# Fitting a nanobody to a charged helix and strand of a bacterial archease

A surface that mixes carboxylates with exposed hydrophobic groups poses a chemical problem: a binder must cover the hydrophobic groups without stripping water from charges it cannot pair. The site studied here, on an archease domain-containing protein from bacteria, was of this kind. An acidic strand ran beside a helix bearing further acids, a phenylalanine and an arginine. All structures and changes in binding described here were predicted by computation, and none was measured.

Target sequence: MPGSYKFIDHTADIACEISGDTIDELFTAASEAWRSSVVDETNYCEIETKTIELESFSKEQLLVDFLNELNFLLFTRKWLFNLIVDISITKKNGEWEIKAEIEGMPLSSEIKLKQEIKAITFHQMEIEKKGNKYSTLLVFDI

Starting nanobody: QVQLQESGGGLVQAGGSLRLSCAASGNSDSRGFRGWYRQAPGKEREFVAAIRRSGNTDYADSVKGRFTISRDNAKNTVYLQMNSLKPEDTAVYYCASNYPGYWGQGTQVTVSS

Co-folded model of the target and the binder:
């Protein structure tokens, strides 16, 4: 089953529950939640592909680092993520790795952003497995 | 938790070079994202350079070809080699980790004409 996300009430920031049947689906759903928080549906023109490779000591930190990379590309490098073309998350030598092919486009003045996200953090929770689903809570700091 | 210490700033004539260092201590991932940002008086802090775990680097257009970011994972230290310095490069330079989750104290770079 594809992963899913649900925005929840938060006093000052944006909070989002993320779930998926696999870690790959969880990361994909989280990228969709991030994108939804920064831009409405838009037509992508001049689509480019990029590869993201990251490593971290935990899958939780890896998720946060991955989303912060998307955020960095948008707000610092003016490149708007669209979707994940291919994703692989593995544990190797005691560390967690992601290799993701993503597509997106250079940001243009015609694209209206909903808000600036300063950073992504997780809400002191682990990526938990309950039944057949992985889940976590993320906070997008605005 | 993570402590970042910048060093290597100073006064230099235009056209000169400086090498900044940022040593990280505490509970940090020595192979994670590291970046340099700078803030001139009266201006917003701006991105300068970044290096990722993969070794992939990124530079602001204003410094491409003049600045080089590198790292020594064994020393948990990141460097910024700044060549062909201009008065416009005058700023406090900050080291950051985790996009930018943690900041150092900053080091002053002053480029005189």
């Amino acid at each position: 089953m594809p992963g899913s996300y649900k925005f929840i009430d938060h006093t000052a920031d944006i909070a989002c529950e993320i779930s998926g049947d696999t870690i790959d689906e969880l990361f994909t759903a989280a990228s969709e939640a991030w994108r939804s928080s920064v831009v409405d549906e838009t037509n992508y023109c001049e689509i480019e592909t990029k590869t993201i490779e990251l490593e971290s000591f935990s899958k939780e930190q890896l998720l946060v680092d991955f989303l912060n990379e998307l955020n960095f590309l948008l707000f610092t490098r003016k490149w708007l993520f669209n979707l994940i073309v291919d994703i692989s998350i593995t544990k190797k030598n005691g560390e967690w790795e992601i290799k993701a092919e993503i597509e997106g486009m250079p940001l243009s003045s015609e694209i209206k952003l909903k808000q600036e996200i300063k950073a992504i953090t997780f809400h002191q929770m682990e990526i938990e497995k309950k039944g057949n689903k992985y889940s976590t809570l993320l906070v997008f700091d605005i | 938790q993570v402590q970042l210490q910048e060093s290597g700033g100073g006064l230099v004539q235009a056209g000169g070079s400086l090498r900044l260092s940022c040593a990280a201590s505490g509970n940090s991932d020595s192979r994670g994202f590291r970046g340099w940002y700078r803030q001139a008086p009266g201006k917003e802090r701006e991105f300068v350079a970044a290096i990722r775990r993969s070794g992939n680097t990124d530079y602001a257009d204003s410094v491409k070809g003049r600045f080089t970011i590198s790292r020594d994972n064994a020393k948990n230290t990141v460097y910024l080699q700044m060549n062909s310095l201009k008065p416009e490069d005058t700023a406090v330079y900050y080291c950051a980790s985790n996009y930018p989750g943690y900041w150092g104290q900053g080091t002053q770079v002053t480029v005189s004409s």

Residues were numbered sequentially along each chain, without an antibody numbering scheme. In the starting model, binder F33 (CDR1), F47 (framework) and Y99 (CDR3) lay against F72 on the target helix. Target E69 formed a salt bridge with binder R52 and a hydrogen bond with binder Y99, while target R77 paired with binder D58. Binder R31 and R53 reached the glutamates of the target's strands. This nanobody served as the first working design.

## CDR2 and its neighbours along the strand and helix

Round 1 introduced D29Y and S54T, and the variant ranked about level with the working design. In CDR1, D29 had grazed target E55 and S56, whereas the tyrosine found no lasting partner. In CDR2, the extra methyl of threonine accompanied closer packing on target E53, and elsewhere binder P100 came to rest on target A119. These shifts brought no clear net gain, and neither mutation was kept.

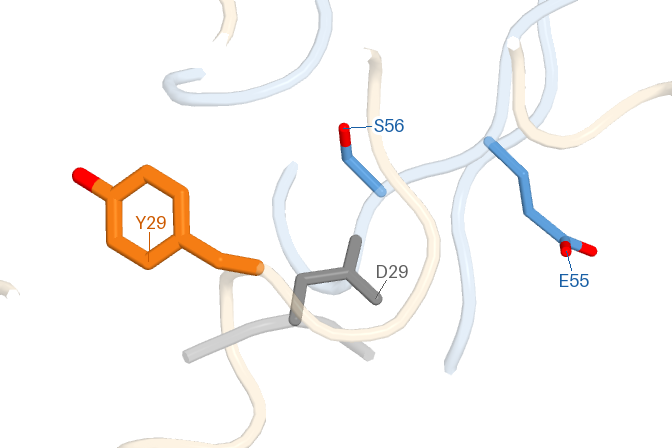
Binder D29Y beside target E55 and S56, with the old side chain in gray, the new one in orange and target residues in blue. Each close-up shows one of several predicted models, with close polar atoms joined by dashes; the text counts only contacts that most of the models share.

In round 2, R52Y, Y59N and N98I together ranked worse. R52 had paired with target E69, the backbone of Y59 had hydrogen-bonded to target R77, and N98 had only brushed target D65. The variant could not be placed reliably on the target, so its new contacts were unknown. Losing the positive charge beside target E69 was a plausible cause, and the set was dropped.

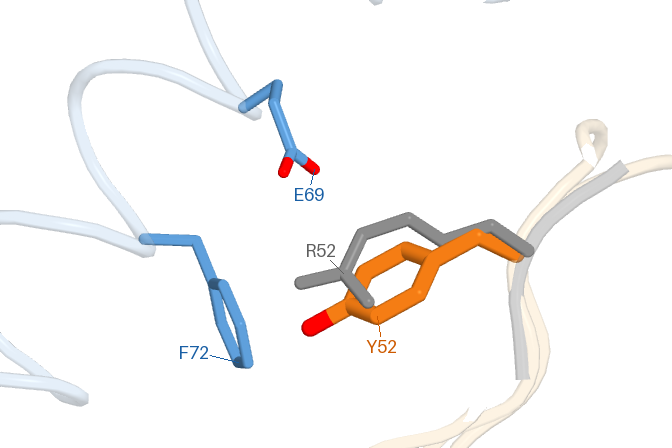
Binder R52Y near target E69 and F72, with the variant laid onto the earlier pose.

Round 3 combined D58S, Y59F and N98Y and was inferior by the score. No dependable binding position emerged. Serine could not reproduce the salt bridge from binder D58 to target R77, whereas phenylalanine retained the backbone through which Y59 had bonded to that arginine. This suggested D58S as the costlier change, though a bulky tyrosine near target D65 may also have interfered. The working design stood.

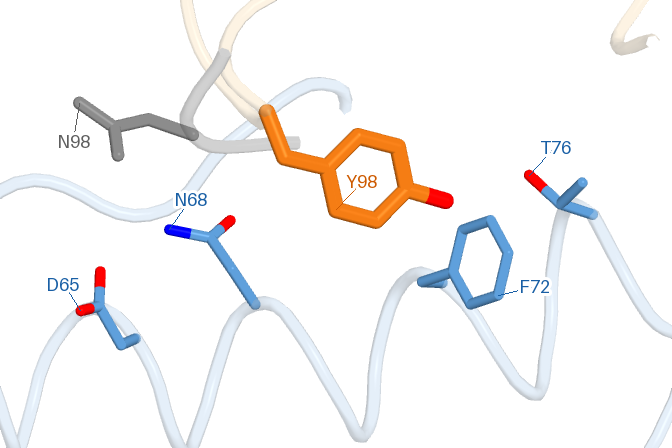
Binder N98Y superimposed on the earlier pose, with target D65, N68, F72 and T76.

The round 4 variant, D29N with F33L and R52K, was predicted to bind more weakly and was set aside. Leucine preserved hydrophobicity opposite target F72 but gave up the flat ring. Lysine preserved the charge opposite target E69 but lacked the guanidinium that can grip both carboxylate oxygens. D29 had been peripheral. With no trustworthy pose, a need for the original shapes at binder positions 33 and 52 remained an inference.

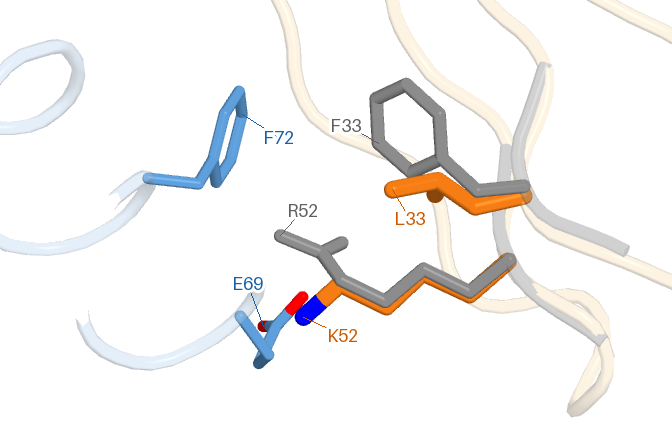
Binder R52K and F33L facing target E69 and F72, overlaid on the earlier pose.

Round 5 paired A50V with R52S, a combination expected to hurt binding. A50 had lightly touched target F72, and valine added bulk there, while serine was too short and uncharged to replace the salt bridge to target E69. Either could have contributed. The variant's placement was uncertain, and it was not retained.

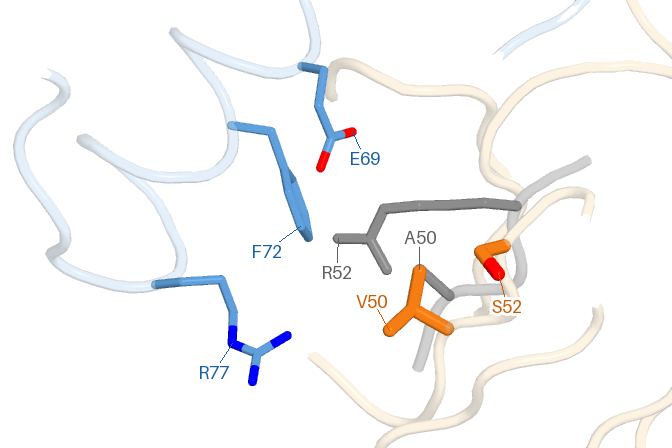
Binder R52S and A50V with target E69, F72 and R77.

## CDR3 and the aromatic cluster

Round 6 made R53T, N98R and Y99E, ranked worse and was discarded. R53 had packed against target L54 and E55, binding both the side chain and backbone of the latter. Y99 had lain across target N68, E69 and F72, and N98 had skimmed target D65. No convincing complex was obtained. Removing a cation from the acidic strand and placing a carboxylate by target E69 were both likely liabilities, which the added arginine did not appear to offset.

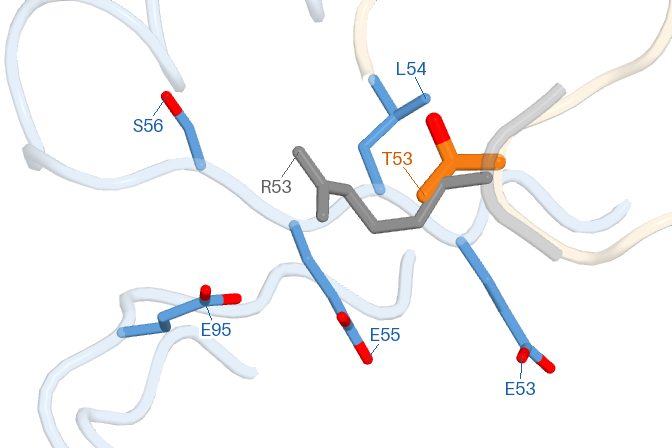
Binder R53T set onto the earlier pose, near target E53, L54, E55 and E95.

F33Y and Y99M, tested in round 7, were inferior by the score and were not carried forward. Both original rings had contacted target F72. Methionine lacked the hydroxyl that Y99 offered to target E69, and the tyrosine at binder position 33 brought a polar group into a hydrophobic contact. The modelled arrangement was too uncertain to distinguish these effects.

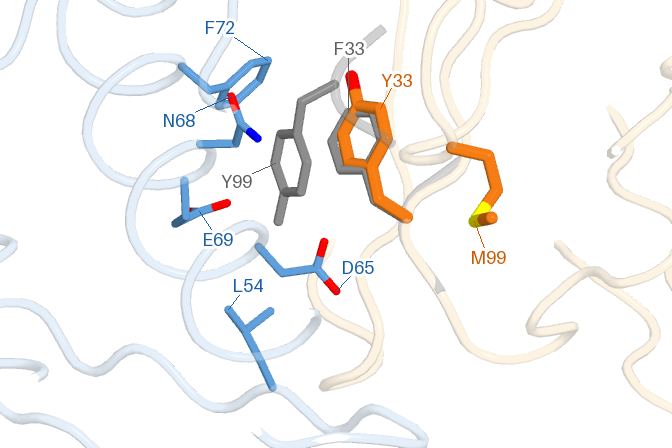
Binder Y99M and F33Y on the earlier pose, with target N68, E69 and F72.

For round 8, F33N, A50G and N98E gave weaker predicted binding and were rejected. The first two removed nonpolar surface that had faced target F72, and the third placed an acid where N98 had grazed target D65. Thinning the hydrophobic cluster was a reasonable explanation, although no reliable pose was available to support it.

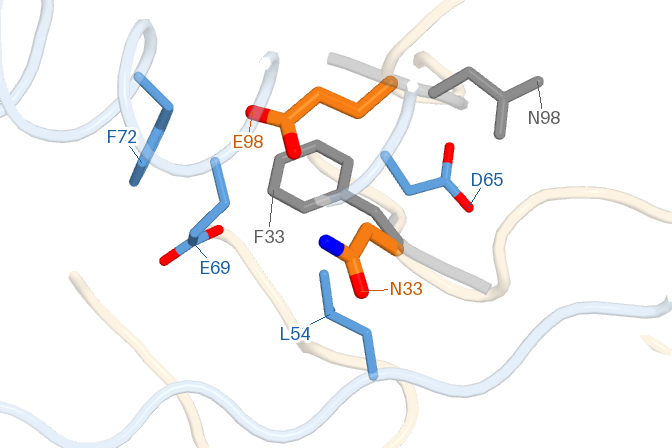
Binder N98E and F33N overlaid on the earlier pose, among target L54, D65, E69 and F72.

Round 9 brought together D29Y, N98D and G101K, and it ranked far better. Neither Y29 nor D98 held a steady target contact, and K101, replacing a glycine with none, only brushed target T121. Binder R31 even lost its salt bridges to target E55 and E95, and binder R52 lost its packing on target E69 while keeping the salt bridge. The contacts therefore did not explain the gain. A more positive net charge may have suited the acidic site, or CDR3 may have adopted a more favorable shape, but no single mutation could be credited. All three entered the working design.

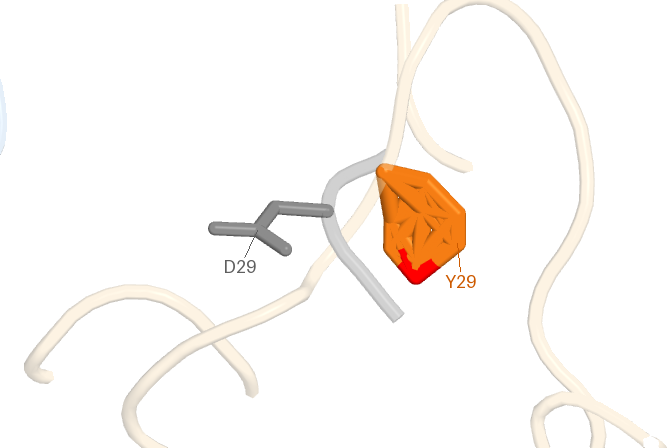
Binder D29Y, with the old binder laid onto the new pose and no target residue near enough to draw.

## Side chains facing the target's charged groups

In round 10, R52Y, S54R and D98G ranked far worse than the new working design. R52 had rested on target L54 and paired with target E69, S54 had hydrogen-bonded to the backbone of target E53, and D98 had lacked a steady partner. The variant had no well-defined position and was dropped. As in round 2, loss of R52 was a likely contributor, and a new arginine two positions along did not rescue the combination.

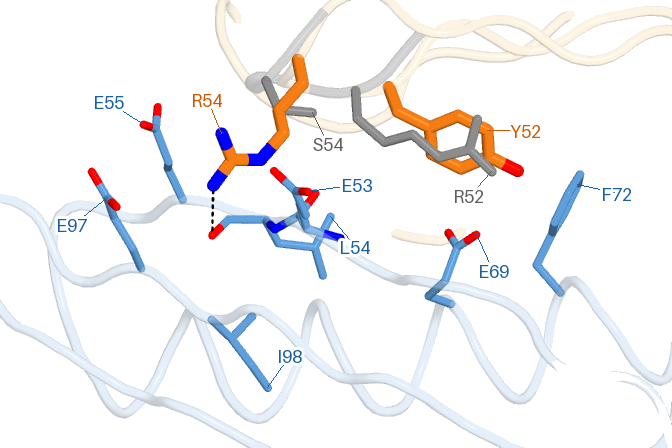
Binder S54R and R52Y with target E53, L54, E55, E69 and F72.

Round 11, comprising R31E, R52D and Y99F, was predicted to bind far more weakly and was not kept. R31 had no persistent contact at this stage, but the other two residues were the polar partners of target E69. Aspartate would replace attraction with repulsion, and phenylalanine would keep the ring but forfeit the hydrogen bond. This reading rested on the old contacts, since the variant yielded no credible complex.

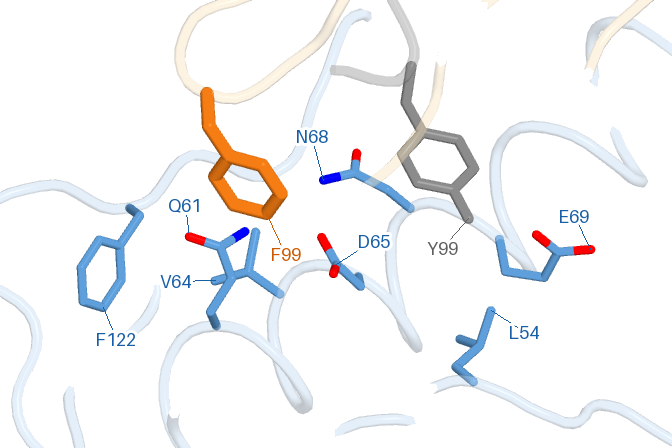
Binder Y99F placed on the earlier pose, near target D65, N68 and E69.

R53W and N56K left the ranking essentially unchanged in round 12. R53 had packed against target E55 and F57 and formed a salt bridge with target E95. Tryptophan instead lay against target E55 and hydrogen-bonded to it. Where N56 had skimmed target E53, lysine reached the backbone of target T51. Binder R31 also regained its salt bridge to target E95, and binder S30 bonded to target D65. These contacts may have compensated for the lost arginine, but the working design stayed as it was.

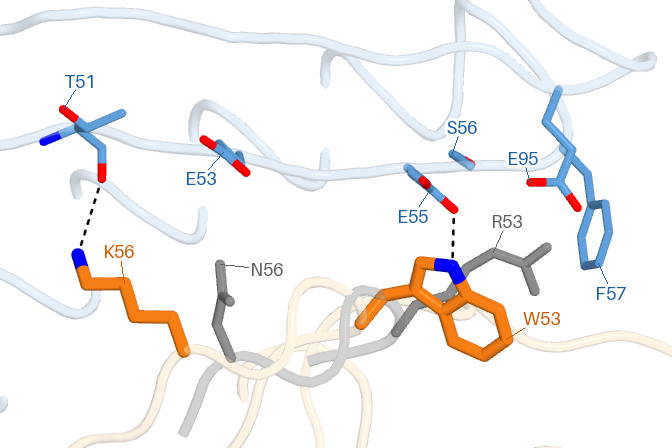
Binder R53W and N56K beside target T51, E53, E55, F57 and E95.

Round 13 tested R31Q with Y99R, which was expected to hurt binding greatly. Unlike R31, Y99 had been closely engaged, spanning target D65, N68, E69 and F72. Arginine might seem suited to those acids, yet the variant could not be positioned with confidence and was discarded. The result suggested that a positive charge was no substitute for the fit of the tyrosine ring.

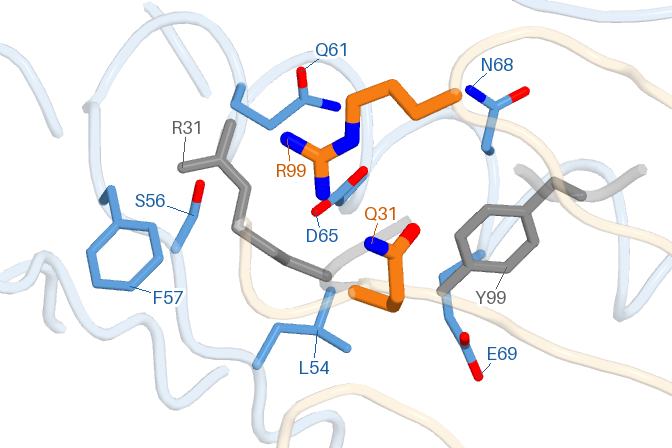
Binder Y99R and R31Q superimposed on the earlier pose, with target F57, D65, N68 and E69.

With F33Y, R52D and Y59A, round 14 was far inferior by the score. The mutations altered the partners of target F72, E69 and R77, respectively, and no settled pose remained. Charge reversal beside target E69 was the most evident liability. Alanine could in principle keep the backbone bond to target R77, though removing the ring might have loosened the surrounding binder structure. None was adopted.

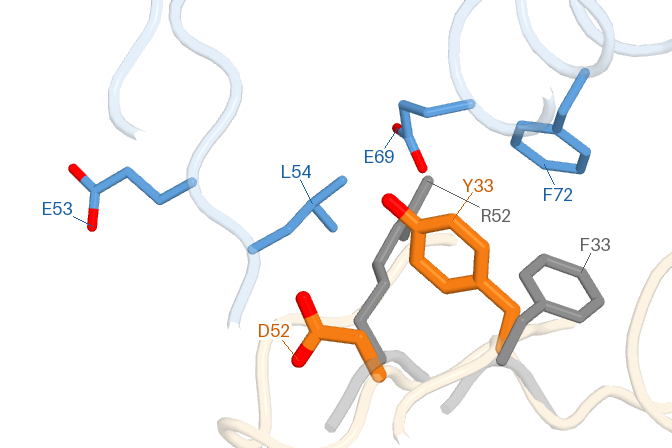
Binder F33Y and R52D laid onto the earlier pose, near target L54, E69 and F72.

Round 15 joined D58P to Y99R and ranked far worse, leaving the working design in place. Proline removed the carboxylate that had paired with target R77 and may have distorted the backbone. Arginine again replaced the ring that had covered the target helix around E69. Without a dependable model of the complex, the loss could not be apportioned.

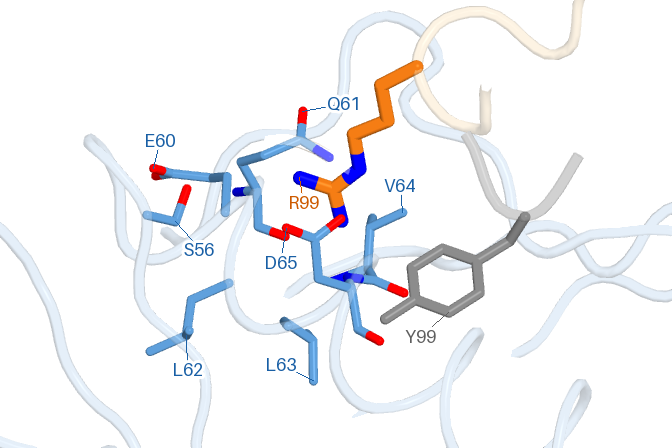
Binder Y99R on the earlier pose, with target Q61, V64 and D65 among the residues drawn.

## Small residues in the binding loops

S54T and P100G, introduced in round 16, were predicted to bind more tightly. Threonine exchanged the serine's hydrogen bond to the backbone of target E53 for packing against target L54 and E55, and binder R52 recovered its packing on target E69. Binder position 100 had no steady target contact before or after, so any effect of glycine was probably indirect, perhaps through greater backbone freedom beside Y99. S54T had also been present in the neutral round 1, so the gain could have depended on P100G or on the changed background. Both mutations joined the working design.

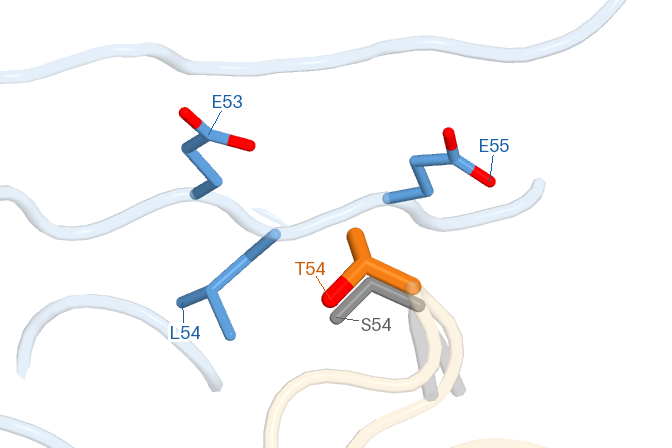
Binder S54T alongside target E53, L54 and E55.

Round 17 made S28I and S30G in CDR1 and was expected neither to help nor to hurt appreciably. Neither position engaged the target consistently with its old or new residue, which agreed with the flat outcome. The pair was not kept.

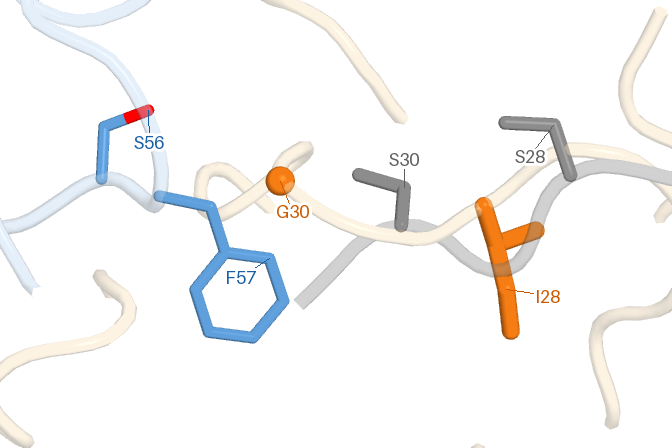
Binder S28I and S30G with target S56 and F57.

## The interface as a whole

The best design was that of round 16, carrying D29Y, S54T, N98D, P100G and G101K. It ranked far better than the starting nanobody, and its interface was predicted with moderate confidence.

Final nanobody: QVQLQESGGGLVQAGGSLRLSCAASGNSYSRGFRGWYRQAPGKEREFVAAIRRTGNTDYADSVKGRFTISRDNAKNTVYLQMNSLKPEDTAVYYCASDYGKYWGQGTQVTVSS

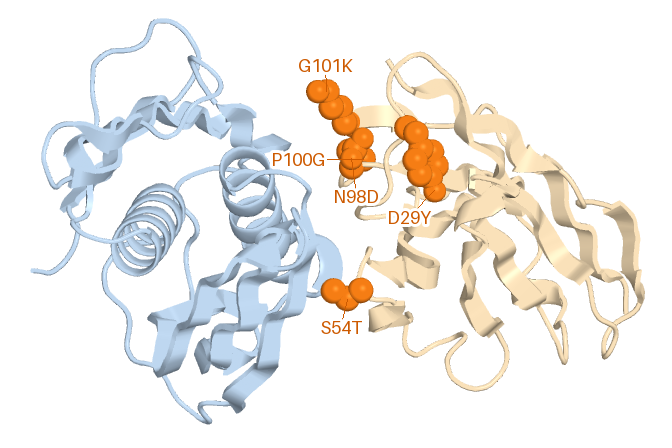
The whole final complex, with the target in pale blue, the binder in pale orange and side chains that differ from the start as orange spheres.

The predictions favored an aromatic cluster flanked by matched charges. Binder F33, F47 and Y99 surrounded target F72, while an arginine at binder position 52 and the hydroxyl of Y99 satisfied target E69. An aspartate at binder position 58 and the backbone of Y59 held target R77. Every variant that altered binder F33, R52, D58 or Y99 ranked worse, although each carried other mutations too, and F47 was never varied. On that evidence, the changes to avoid were replacing the central rings, even conservatively, and removing or reversing the paired charges.

Along the target strand, the favored design placed binder R53 by target E55 and E95 and a small, branched T54 against target L54 and E55, though tryptophan at binder position 53 was tolerated alongside N56K. Both predicted gains came from combinations that left the central side chains intact and changed the CDR3 residues around Y99. For this target, the predictions thus favored preserving the rings and salt bridges on the helix while adjusting the loop positions that bordered them.